The target is the cAMP-dependent protein kinase catalytic subunit from Mucorales, possibly a single domain of it: MSSNYIVTFKKDTPDHVIEEEVKKVEQSGCTIKHRYNAAIKGFSVEVPDEHVSTLSFKGEHVNGVEADGEVTTQGKALLQ

The starting antibody Fv, with each chain numbered sequentially, is: VH: QVQLQESGPGLVKPSQTLSLTCSFSGFSVNSNLFFIGWIRQPSGKGLEWLATIYFYDDKNYNPSLKSRLTISKDTSKNQVSLKITSVTAADTAVYFCARSKKPYKFYWGQGTLVTVSS VL: DIQMTQSTSSLSASVGDRVTITCRASQRVGNALAWYQQKPGKAVKLLIYYASELESGVPSRFSGSGSGTDYTLTISSLQQEDFATYFCQQAWSDPLTFGQGTKLEIK

Predicted starting complex, target first:
Amino acid sequence: MSSNYIVTFKKDTPDHVIEEEVKKVEQSGCTIKHRYNAAIKGFSVEVPDEHVSTLSFKGEHVNGVEADGEVTTQGKALLQ
Amino acid sequence: QVQLQESGPGLVKPSQTLSLTCSFSGFSVNSNLFFIGWIRQPSGKGLEWLATIYFYDDKNYNPSLKSRLTISKDTSKNQVSLKITSVTAADTAVYFCARSKKPYKFYWGQGTLVTVSS
Amino acid sequence: DIQMTQSTSSLSASVGDRVTITCRASQRVGNALAWYQQKPGKAVKLLIYYASELESGVPSRFSGSGSGTDYTLTISSLQQEDFATYFCQQAWSDPLTFGQGTKLEIK
Repeated sequence: MSSNYIVTFKKDTPDHVIEEEVKKVEQSGCTIKHRYNAAIKGFSVEVPDEHVSTLSFKGEHVNGVEADGEVTTQGKALLQ
Repeated sequence: QVQLQESGPGLVKPSQTLSLTCSFSGFSVNSNLFFIGWIRQPSGKGLEWLATIYFYDDKNYNPSLKSRLTISKDTSKNQVSLKITSVTAADTAVYFCARSKKPYKFYWGQGTLVTVSS
Repeated sequence: DIQMTQSTSSLSASVGDRVTITCRASQRVGNALAWYQQKPGKAVKLLIYYASELESGVPSRFSGSGSGTDYTLTISSLQQEDFATYFCQQAWSDPLTFGQGTKLEIK
């Protein structure tokens, strides 16, 4: 089972910081669904339950983490 | 339910300042991932993006109009306003507000006609 | 600025026809593209977001496709209520920009 999230970054976040987060997320076995680079900066991501424990969206540049649809019990751990 | 309603003066004389307000219910203007944009459409013409304000109070303006535009929010009234200074007949249009809680999914108000005429 | 071009300003078609409306971006916009329907006196309605995803409550006869710079909106079997103007919009970079619209007239 998996959950979908929208992770947003503060507007002044350097692009390379966001790219590093995308790489970390992909290397953790998650799927980037969409990228946002205009009105909102960030990405949407699908996270399988088995990968939840290896992730955190709590970096200083992260503006927010919101559910994109229903979230599993394990997936609630990633919400801010 | 999030609902948007534009209000404006209907008629504005040239050289005056046009003021528009977008009011919402069921949602706070300070909500995360939420932003409000203003778009206009002259009669029989295309759509032109004017300005966007984000929940964290950053603003973006259409560069061709930036010197005449001011977007702001009033959290106590749950409203977003747009001002356009020094209006001319070219500013006659239907003005829409639109919001997005999910990136790039814009939901629009009904629009309000503003006519610039002596 | 990214310019969005809808090369056809109006189309005529009959109920039941398959209709395709095209949109071209002046540079790549990936999946940051939306389609809207506008009828006189009505609110503008979101149909498709992220280039190909159908908005909730929109009939399944509507679909979007494309990538890079070339995008299409397809209505698989035109209905009488589909008489409207259709706009594409890019959301890749500021300023957000729109196509000039394609007016769909039913014969």

All structures and binding changes here are computed rather than measured.

The first step is light-chain Ser93→Thr, in CDR-L3. The starting design cannot be placed reliably on the target, so the serine has no assignable contacts. In our computational screen, the substitution is predicted to leave binding about unchanged. The placement is still uncertain with the added methyl group, and the starting design remains the parent, the best design so far on which each step builds.

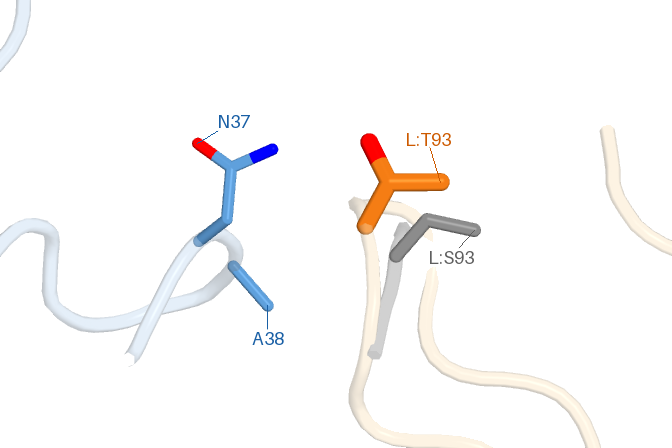
Light-chain Ser93→Thr, with the old side chain in gray, the new one in orange and target Asn37 and Ala38 in blue. Only one of the repeated predictions is pictured each time, with dashes for its possible hydrogen bonds; the text follows the consensus of the predictions, so the two can differ.

Heavy-chain Asp58→Phe exchanges a CDR-H2 acid, whose partners are likewise unknown, for an aromatic ring. For this substitution, predicted binding is steady. No dependable binding mode emerges, and the aspartate stays.

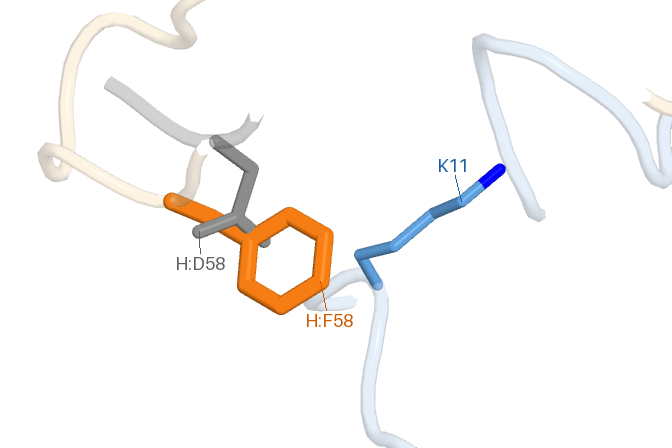
Heavy-chain Asp58→Phe, with target Lys11.

Heavy-chain Tyr104→Gln + light-chain Asn31→Asp alters CDR-H3 and CDR-L1, again at residues without defined contacts. Computationally, this variant binds far more favorably than the parent. It now has a defined position on the target, with heavy-chain Gln104 resting against target Tyr36 and light-chain Asp31 hydrogen-bonding to target His34. The slimmer glutamine may fit beside the target's ring where tyrosine could not, and a carboxylate is a good partner for histidine, but their contributions cannot be separated. Both are carried forward.

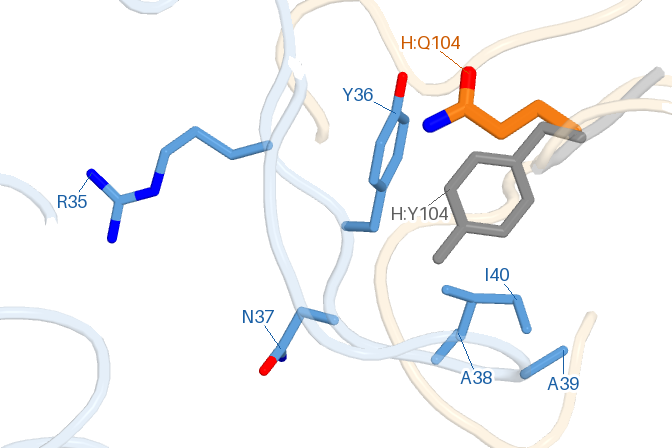
Heavy-chain Tyr104→Gln, with the target stretch from Arg35 to Ile40.

Next comes heavy-chain Asn32→Asp + Asn60→His. In CDR-H1, Asn32 lies against target Asn63 and hydrogen-bonds to its backbone, while its own backbone bonds to target Glu66. In CDR-H2, Asn60 grazes target Lys11. The takeaway for this pair is that predicted binding deteriorates. Heavy-chain His60 gains a hydrogen bond to the backbone of target Ala39, but Asp32 has no lasting contact. Nearby, heavy-chain Ser31 loses its bond to target Glu66, and heavy-chain Leu33 leaves target Ile6 and Glu66. Repulsion between the new acid and that glutamate may push CDR-H1 away. The parent is kept.

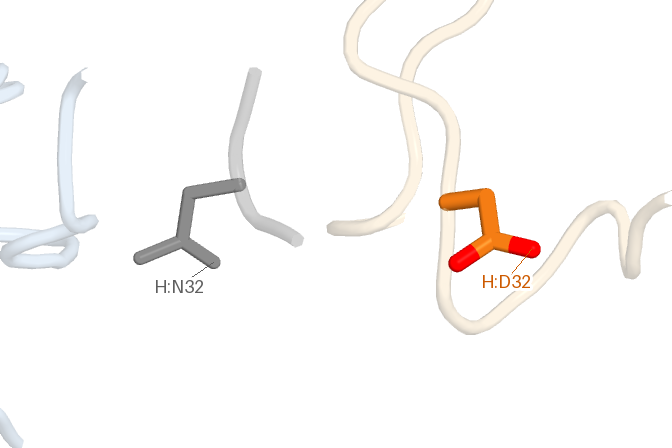
Heavy-chain Asn32→Asp, with the old binder overlaid on the new pose and no target residue near enough to draw.

Heavy-chain Phe35→Ile + light-chain Trp92→Tyr changes two aromatics. The CDR-H1 phenylalanine sits against target Ile40, and the CDR-L3 tryptophan covers target Arg35 and Asn37. Modelled binding after this step is far worse than the parent's. The new isoleucine only brushes target Ile40, and the tyrosine just reaches target Asn37 and Ala38. The binder shifts, losing hydrogen bonds from CDR-H1 to target Glu66, although light-chain Asp94 gains one to the backbone of target Ala39. Looser packing at either site could be responsible, and neither substitution is retained.

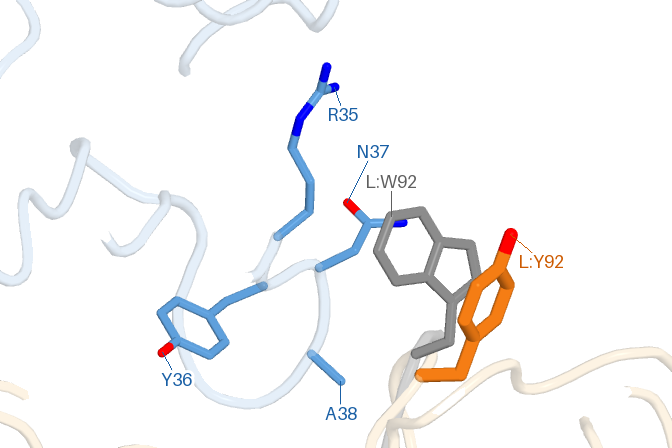
Light-chain Trp92→Tyr, with target Arg35, Tyr36, Asn37 and Ala38.

The next step is heavy-chain Lys102→Glu + light-chain Tyr50→Ala. The CDR-H3 lysine forms a salt bridge with target Asp68. The CDR-L2 tyrosine nestles against target His34 and Tyr36 and hydrogen-bonds to the latter. Carrying this pair, the binder is expected to attach far less firmly. It can no longer be placed with confidence, so there are no new contacts to read. Setting an acid opposite an acid and removing an aromatic ring could each do harm. The parent stands.

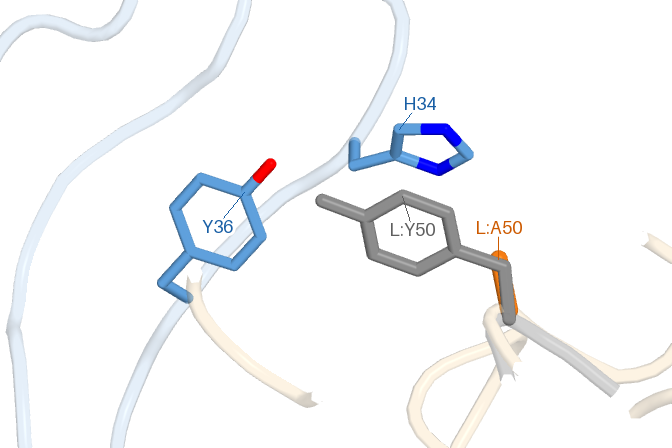
Light-chain Tyr50→Ala, with target His34 and Tyr36.

In heavy-chain Tyr54→Val + light-chain Trp92→Leu, two aromatic side chains become aliphatic. The CDR-H2 tyrosine contacts target Ala39 and Ile40 and hydrogen-bonds to the Ala39 backbone, while the tryptophan lies over target Arg35 and Asn37. Our screen predicts roughly unchanged binding. Both new side chains make only glancing contact, and the backbone bond from heavy-chain Asn32 to target Glu66 goes. However, heavy-chain Asp58 and Asn60 gain hydrogen bonds to the backbones of target Lys11 and Ala39, respectively, which may offset the losses. The pair is not adopted.

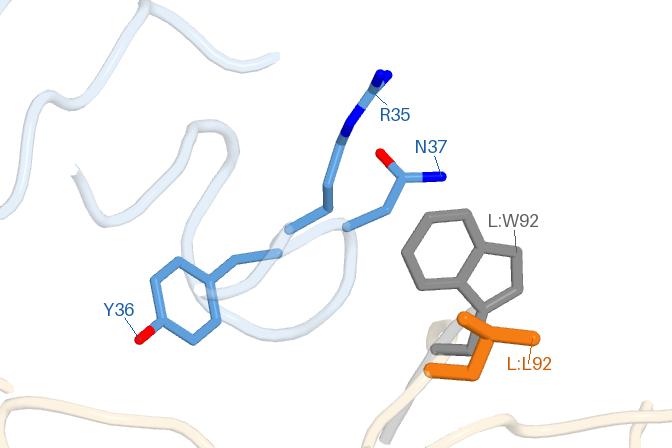
Light-chain Trp92→Leu, with target Arg35, Tyr36 and Asn37.

Light-chain Tyr50→Trp enlarges the ring that meets target His34 and Tyr36 and hydrogen-bonds to Tyr36. For this substitution, computed binding is lower. Tryptophan contacts both target residues but does not make the hydrogen bond. Across the interface, target Glu66 loses bonds to heavy-chain Ser31 and Asn32 while gaining one to heavy-chain Tyr56. This suggests that tyrosine's hydroxyl and size matter beyond its being aromatic, and it stays in the parent.

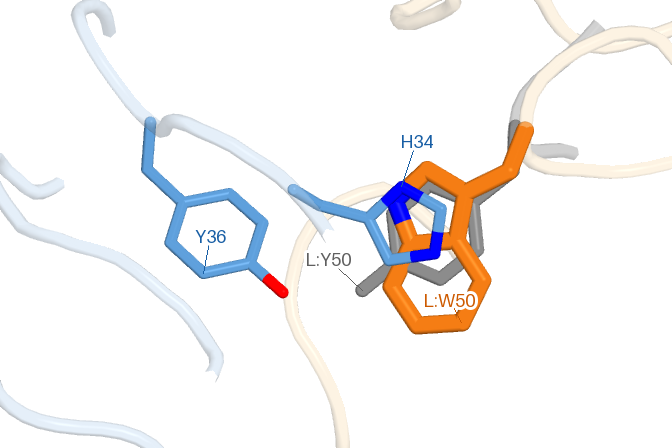
Light-chain Tyr50→Trp, with target His34 and Tyr36.

Heavy-chain Tyr54→Trp + light-chain Asp94→Trp involves two residues facing the same target loop. The tyrosine touches target Ala39 and Ile40, with a bond to the Ala39 backbone, and the CDR-L3 aspartate leans on target Ala38. Computationally, the variant compares unfavorably with the parent. Heavy-chain Trp54 now meets target Ile40 and Asn63, light-chain Trp94 takes over the bond to target Ala39, and the binder moves. Two bulky rings may be hard to accommodate in the original orientation. Both are dropped.

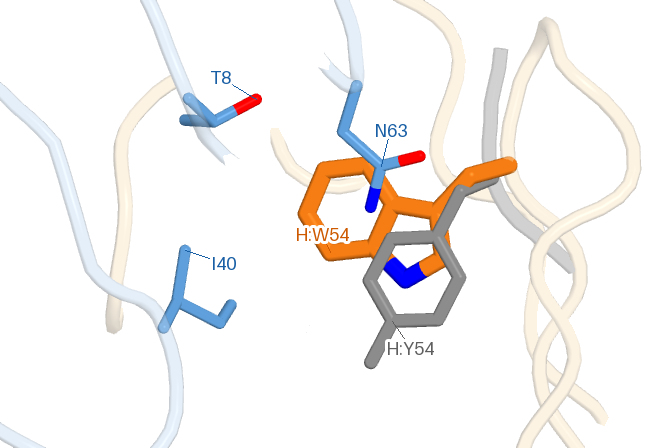
Heavy-chain Tyr54→Trp, with the old binder overlaid on the new pose, beside target Thr8, Ile40 and Asn63.

Heavy-chain Phe35→Val + light-chain Ala91→Leu shrinks the side chain against target Ile40 and enlarges a CDR-L3 residue that skims target Ala38. The takeaway here is that predicted binding improves. Valine keeps the contact with target Ile40, leucine still only skims target Ala38, and light-chain Asp94 comes away from that alanine. These contacts do not explain the gain, though the opposite size changes might improve the fit between the antibody's own chains. This variant becomes the parent.

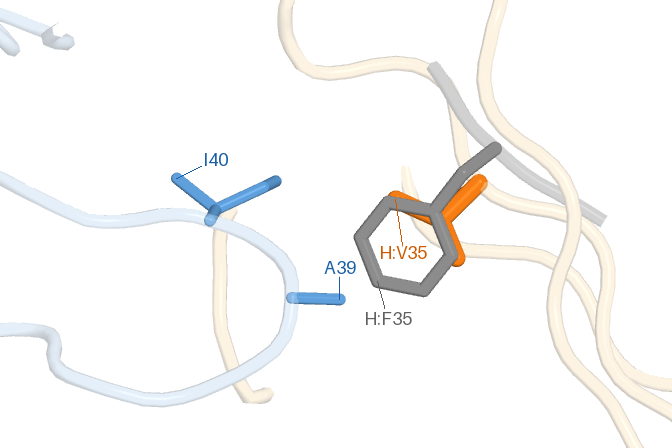
Heavy-chain Phe35→Val, with target Ala39 and Ile40.

Heavy-chain Tyr54→Ile replaces a ring that, in this parent, rests on target Ala39 without hydrogen-bonding to it. Modelled binding after the substitution is better than the parent's. Isoleucine touches target Ala39 and Ile40 only lightly, so added contact is not an evident cause. A compact side chain may let this target loop settle more easily, which is compatible with the earlier paired results for valine and tryptophan. The isoleucine is carried forward.

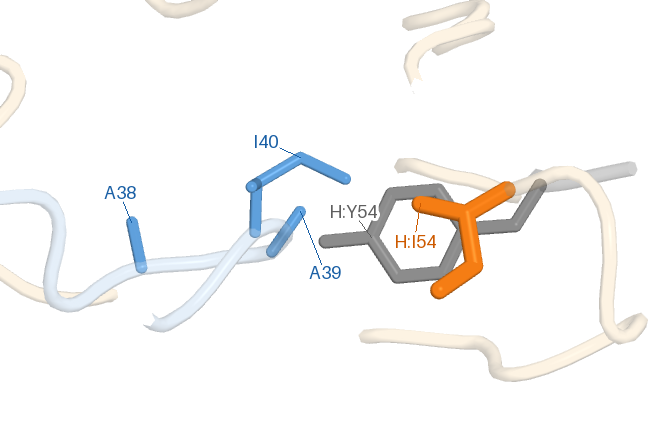
Heavy-chain Tyr54→Ile, with target Ala38, Ala39 and Ile40.

In heavy-chain Thr52→Ile + Pro103→Arg, the CDR-H2 threonine just reaches target Ala39, and the CDR-H3 proline fits against target Ile6 and Tyr36. With these substitutions, the binder is expected to hold the target much less firmly. The new isoleucine stays peripheral, and the arginine lies against target Ile40 instead of the proline's partners. Light-chain Trp92 gains a backbone bond with target Ala38, but heavy-chain Asn32 loses its backbone bond to target Glu66. A long, charged side chain probably suits this largely nonpolar patch poorly, though its effect is not isolated. The parent is unchanged.

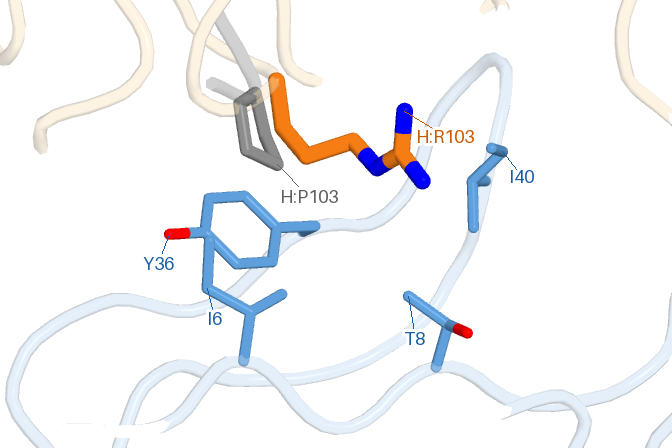
Heavy-chain Pro103→Arg, with target Ile6, Thr8, Tyr36 and Ile40.

Light-chain Tyr50→Val + Leu91→Phe replaces the tyrosine engaging target His34 and Tyr36 and the leucine grazing target Ala38. Our screen predicts much weaker binding. Valine reaches target His34 but loses both packing and hydrogen bonding with Tyr36, while phenylalanine adds no direct contact. Elsewhere, light-chain Trp92 parts from target Tyr36 and heavy-chain Pro103 trades target Ile6 for Ile40. Uncovering the target's tyrosine plausibly costs more than the new contacts repay, including a bond from heavy-chain Gln104 to the backbone of target Arg35. Neither substitution is kept.

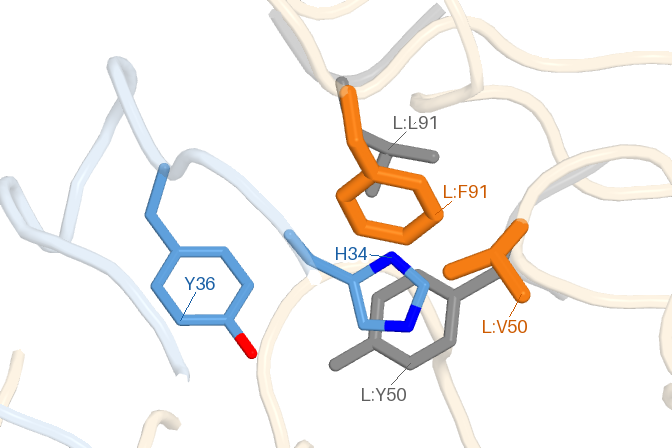
Light-chain Tyr50→Val + Leu91→Phe, with target His34 and Tyr36.

Heavy-chain Pro103→Asn + light-chain Trp92→His puts more polar residues in place of the proline on target Ile6 and Tyr36 and the tryptophan that now spans target Arg35, Tyr36 and Asn37. For this pair, predicted binding is far lower. Both replacements make only faint contact. Heavy-chain Lys102 picks up target Ile6, Ile40 and a salt bridge with Glu66, but CDR-H1 loses its packing against Ile6 and hydrogen bonds to Glu66. The loss of close-fitting nonpolar surface is a likely cause, and the parent stays.

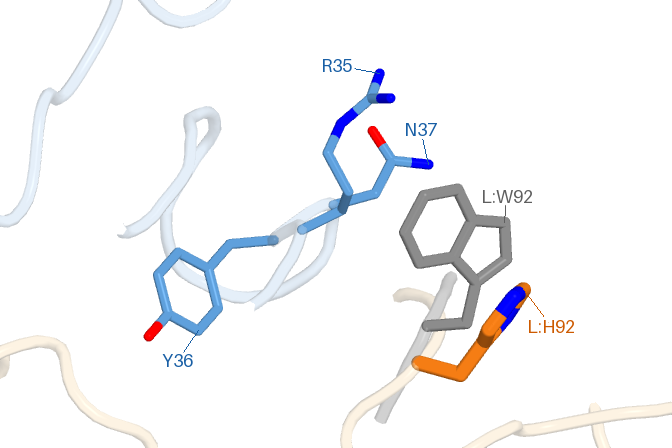
Light-chain Trp92→His, with target Arg35, Tyr36 and Asn37.

Light-chain Tyr50→Leu + Trp92→Pro changes two rings that together cover target His34 through Asn37. Computationally, this binder fares far worse than the parent. Leucine retains only target His34, proline scarcely meets target Asn37 and Ala38, and heavy-chain Ser31 loses its bond to target Glu66. Neither new residue reaches target Tyr36, and extra heavy-chain contact with target Ala39 and Ile40 apparently cannot compensate. The pair is set aside.

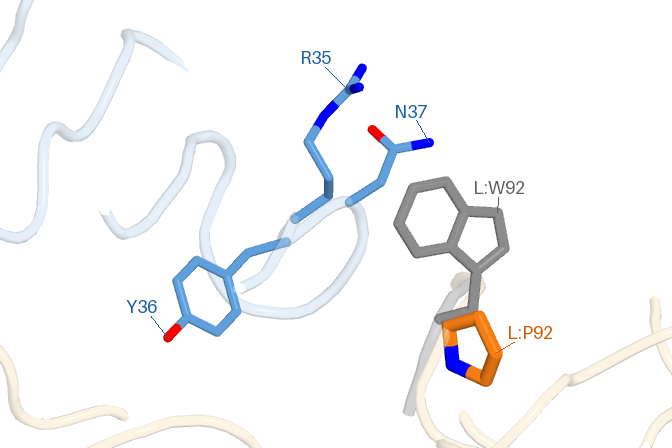
Light-chain Trp92→Pro, with target Arg35, Tyr36 and Asn37.

Heavy-chain Val35→Pro + light-chain Asp94→Lys alters residues that, in this parent, sit against target Ile40 and Ala38, respectively. The takeaway is that computed binding deteriorates sharply. Proline contacts target Ala39 instead of Ile40, while lysine keeps target Ala38. Hydrogen bonds from CDR-H1 to target Glu66 are lost, as is the contact of light-chain Trp92 with target Tyr36. Proline may distort the CDR-H1 backbone, though the charge reversal could also contribute. Neither is carried forward.

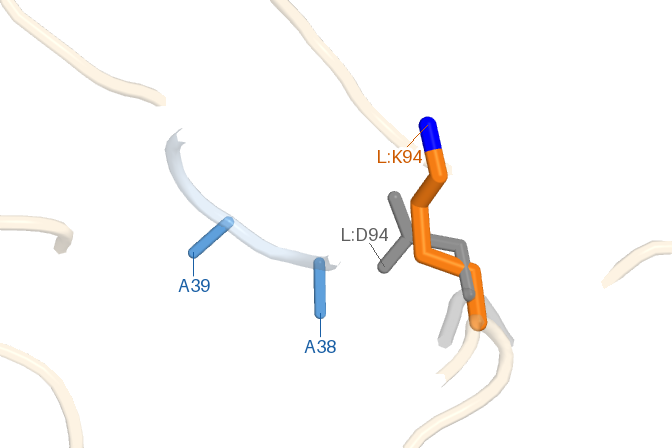
Light-chain Asp94→Lys, with target Ala38 and Ala39.

The best design of the series carries heavy-chain Phe35→Val + Tyr54→Ile + Tyr104→Gln and light-chain Asn31→Asp + Ala91→Leu. It has a confidently modelled interface and is predicted to bind far better than the starting design.

Its sequence is: VH: QVQLQESGPGLVKPSQTLSLTCSFSGFSVNSNLFVIGWIRQPSGKGLEWLATIIFYDDKNYNPSLKSRLTISKDTSKNQVSLKITSVTAADTAVYFCARSKKPQKFYWGQGTLVTVSS VL: DIQMTQSTSSLSASVGDRVTITCRASQRVGDALAWYQQKPGKAVKLLIYYASELESGVPSRFSGSGSGTDYTLTISSLQQEDFATYFCQQLWSDPLTFGQGTKLEIK

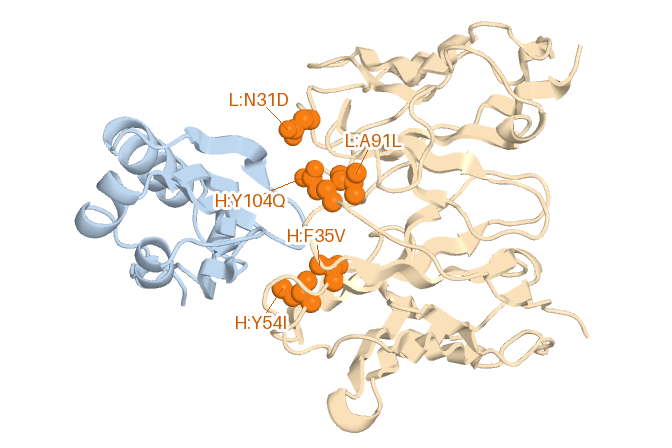
The whole final complex, with the target in pale blue, the binder in pale orange and the side chains that differ from the start as orange spheres.

The predictions favor a binder that covers target His34 through Asn37, especially Tyr36. The clearest preference there is for light-chain Tyr50, which supplies both a ring and a hydrogen bond. Heavy-chain Gln104 against target Tyr36 and light-chain Asp31 bonded to target His34 are favored as a pair. Light-chain Trp92 offers a broad surface to the same stretch, although leucine is tolerated there alongside heavy-chain Val54.

Around target Ile6, Ala39 and Ile40, the predictions favor compact nonpolar side chains: heavy-chain Pro103, Ile54 and Val35, the last together with light-chain Leu91. The target's acids call for complementary partners, with heavy-chain Ser31 and Asn32 hydrogen-bonding to target Glu66, heavy-chain Leu33 packing alongside, and heavy-chain Lys102 pairing with target Asp68.

The predictions disfavor replacing light-chain Tyr50, even with tryptophan. On the less certain evidence of paired substitutions, they also argue against acids at heavy-chain positions 32 and 102, proline at heavy-chain 35, polar or charged residues at heavy-chain 103, and tryptophans at both heavy-chain 54 and light-chain 94.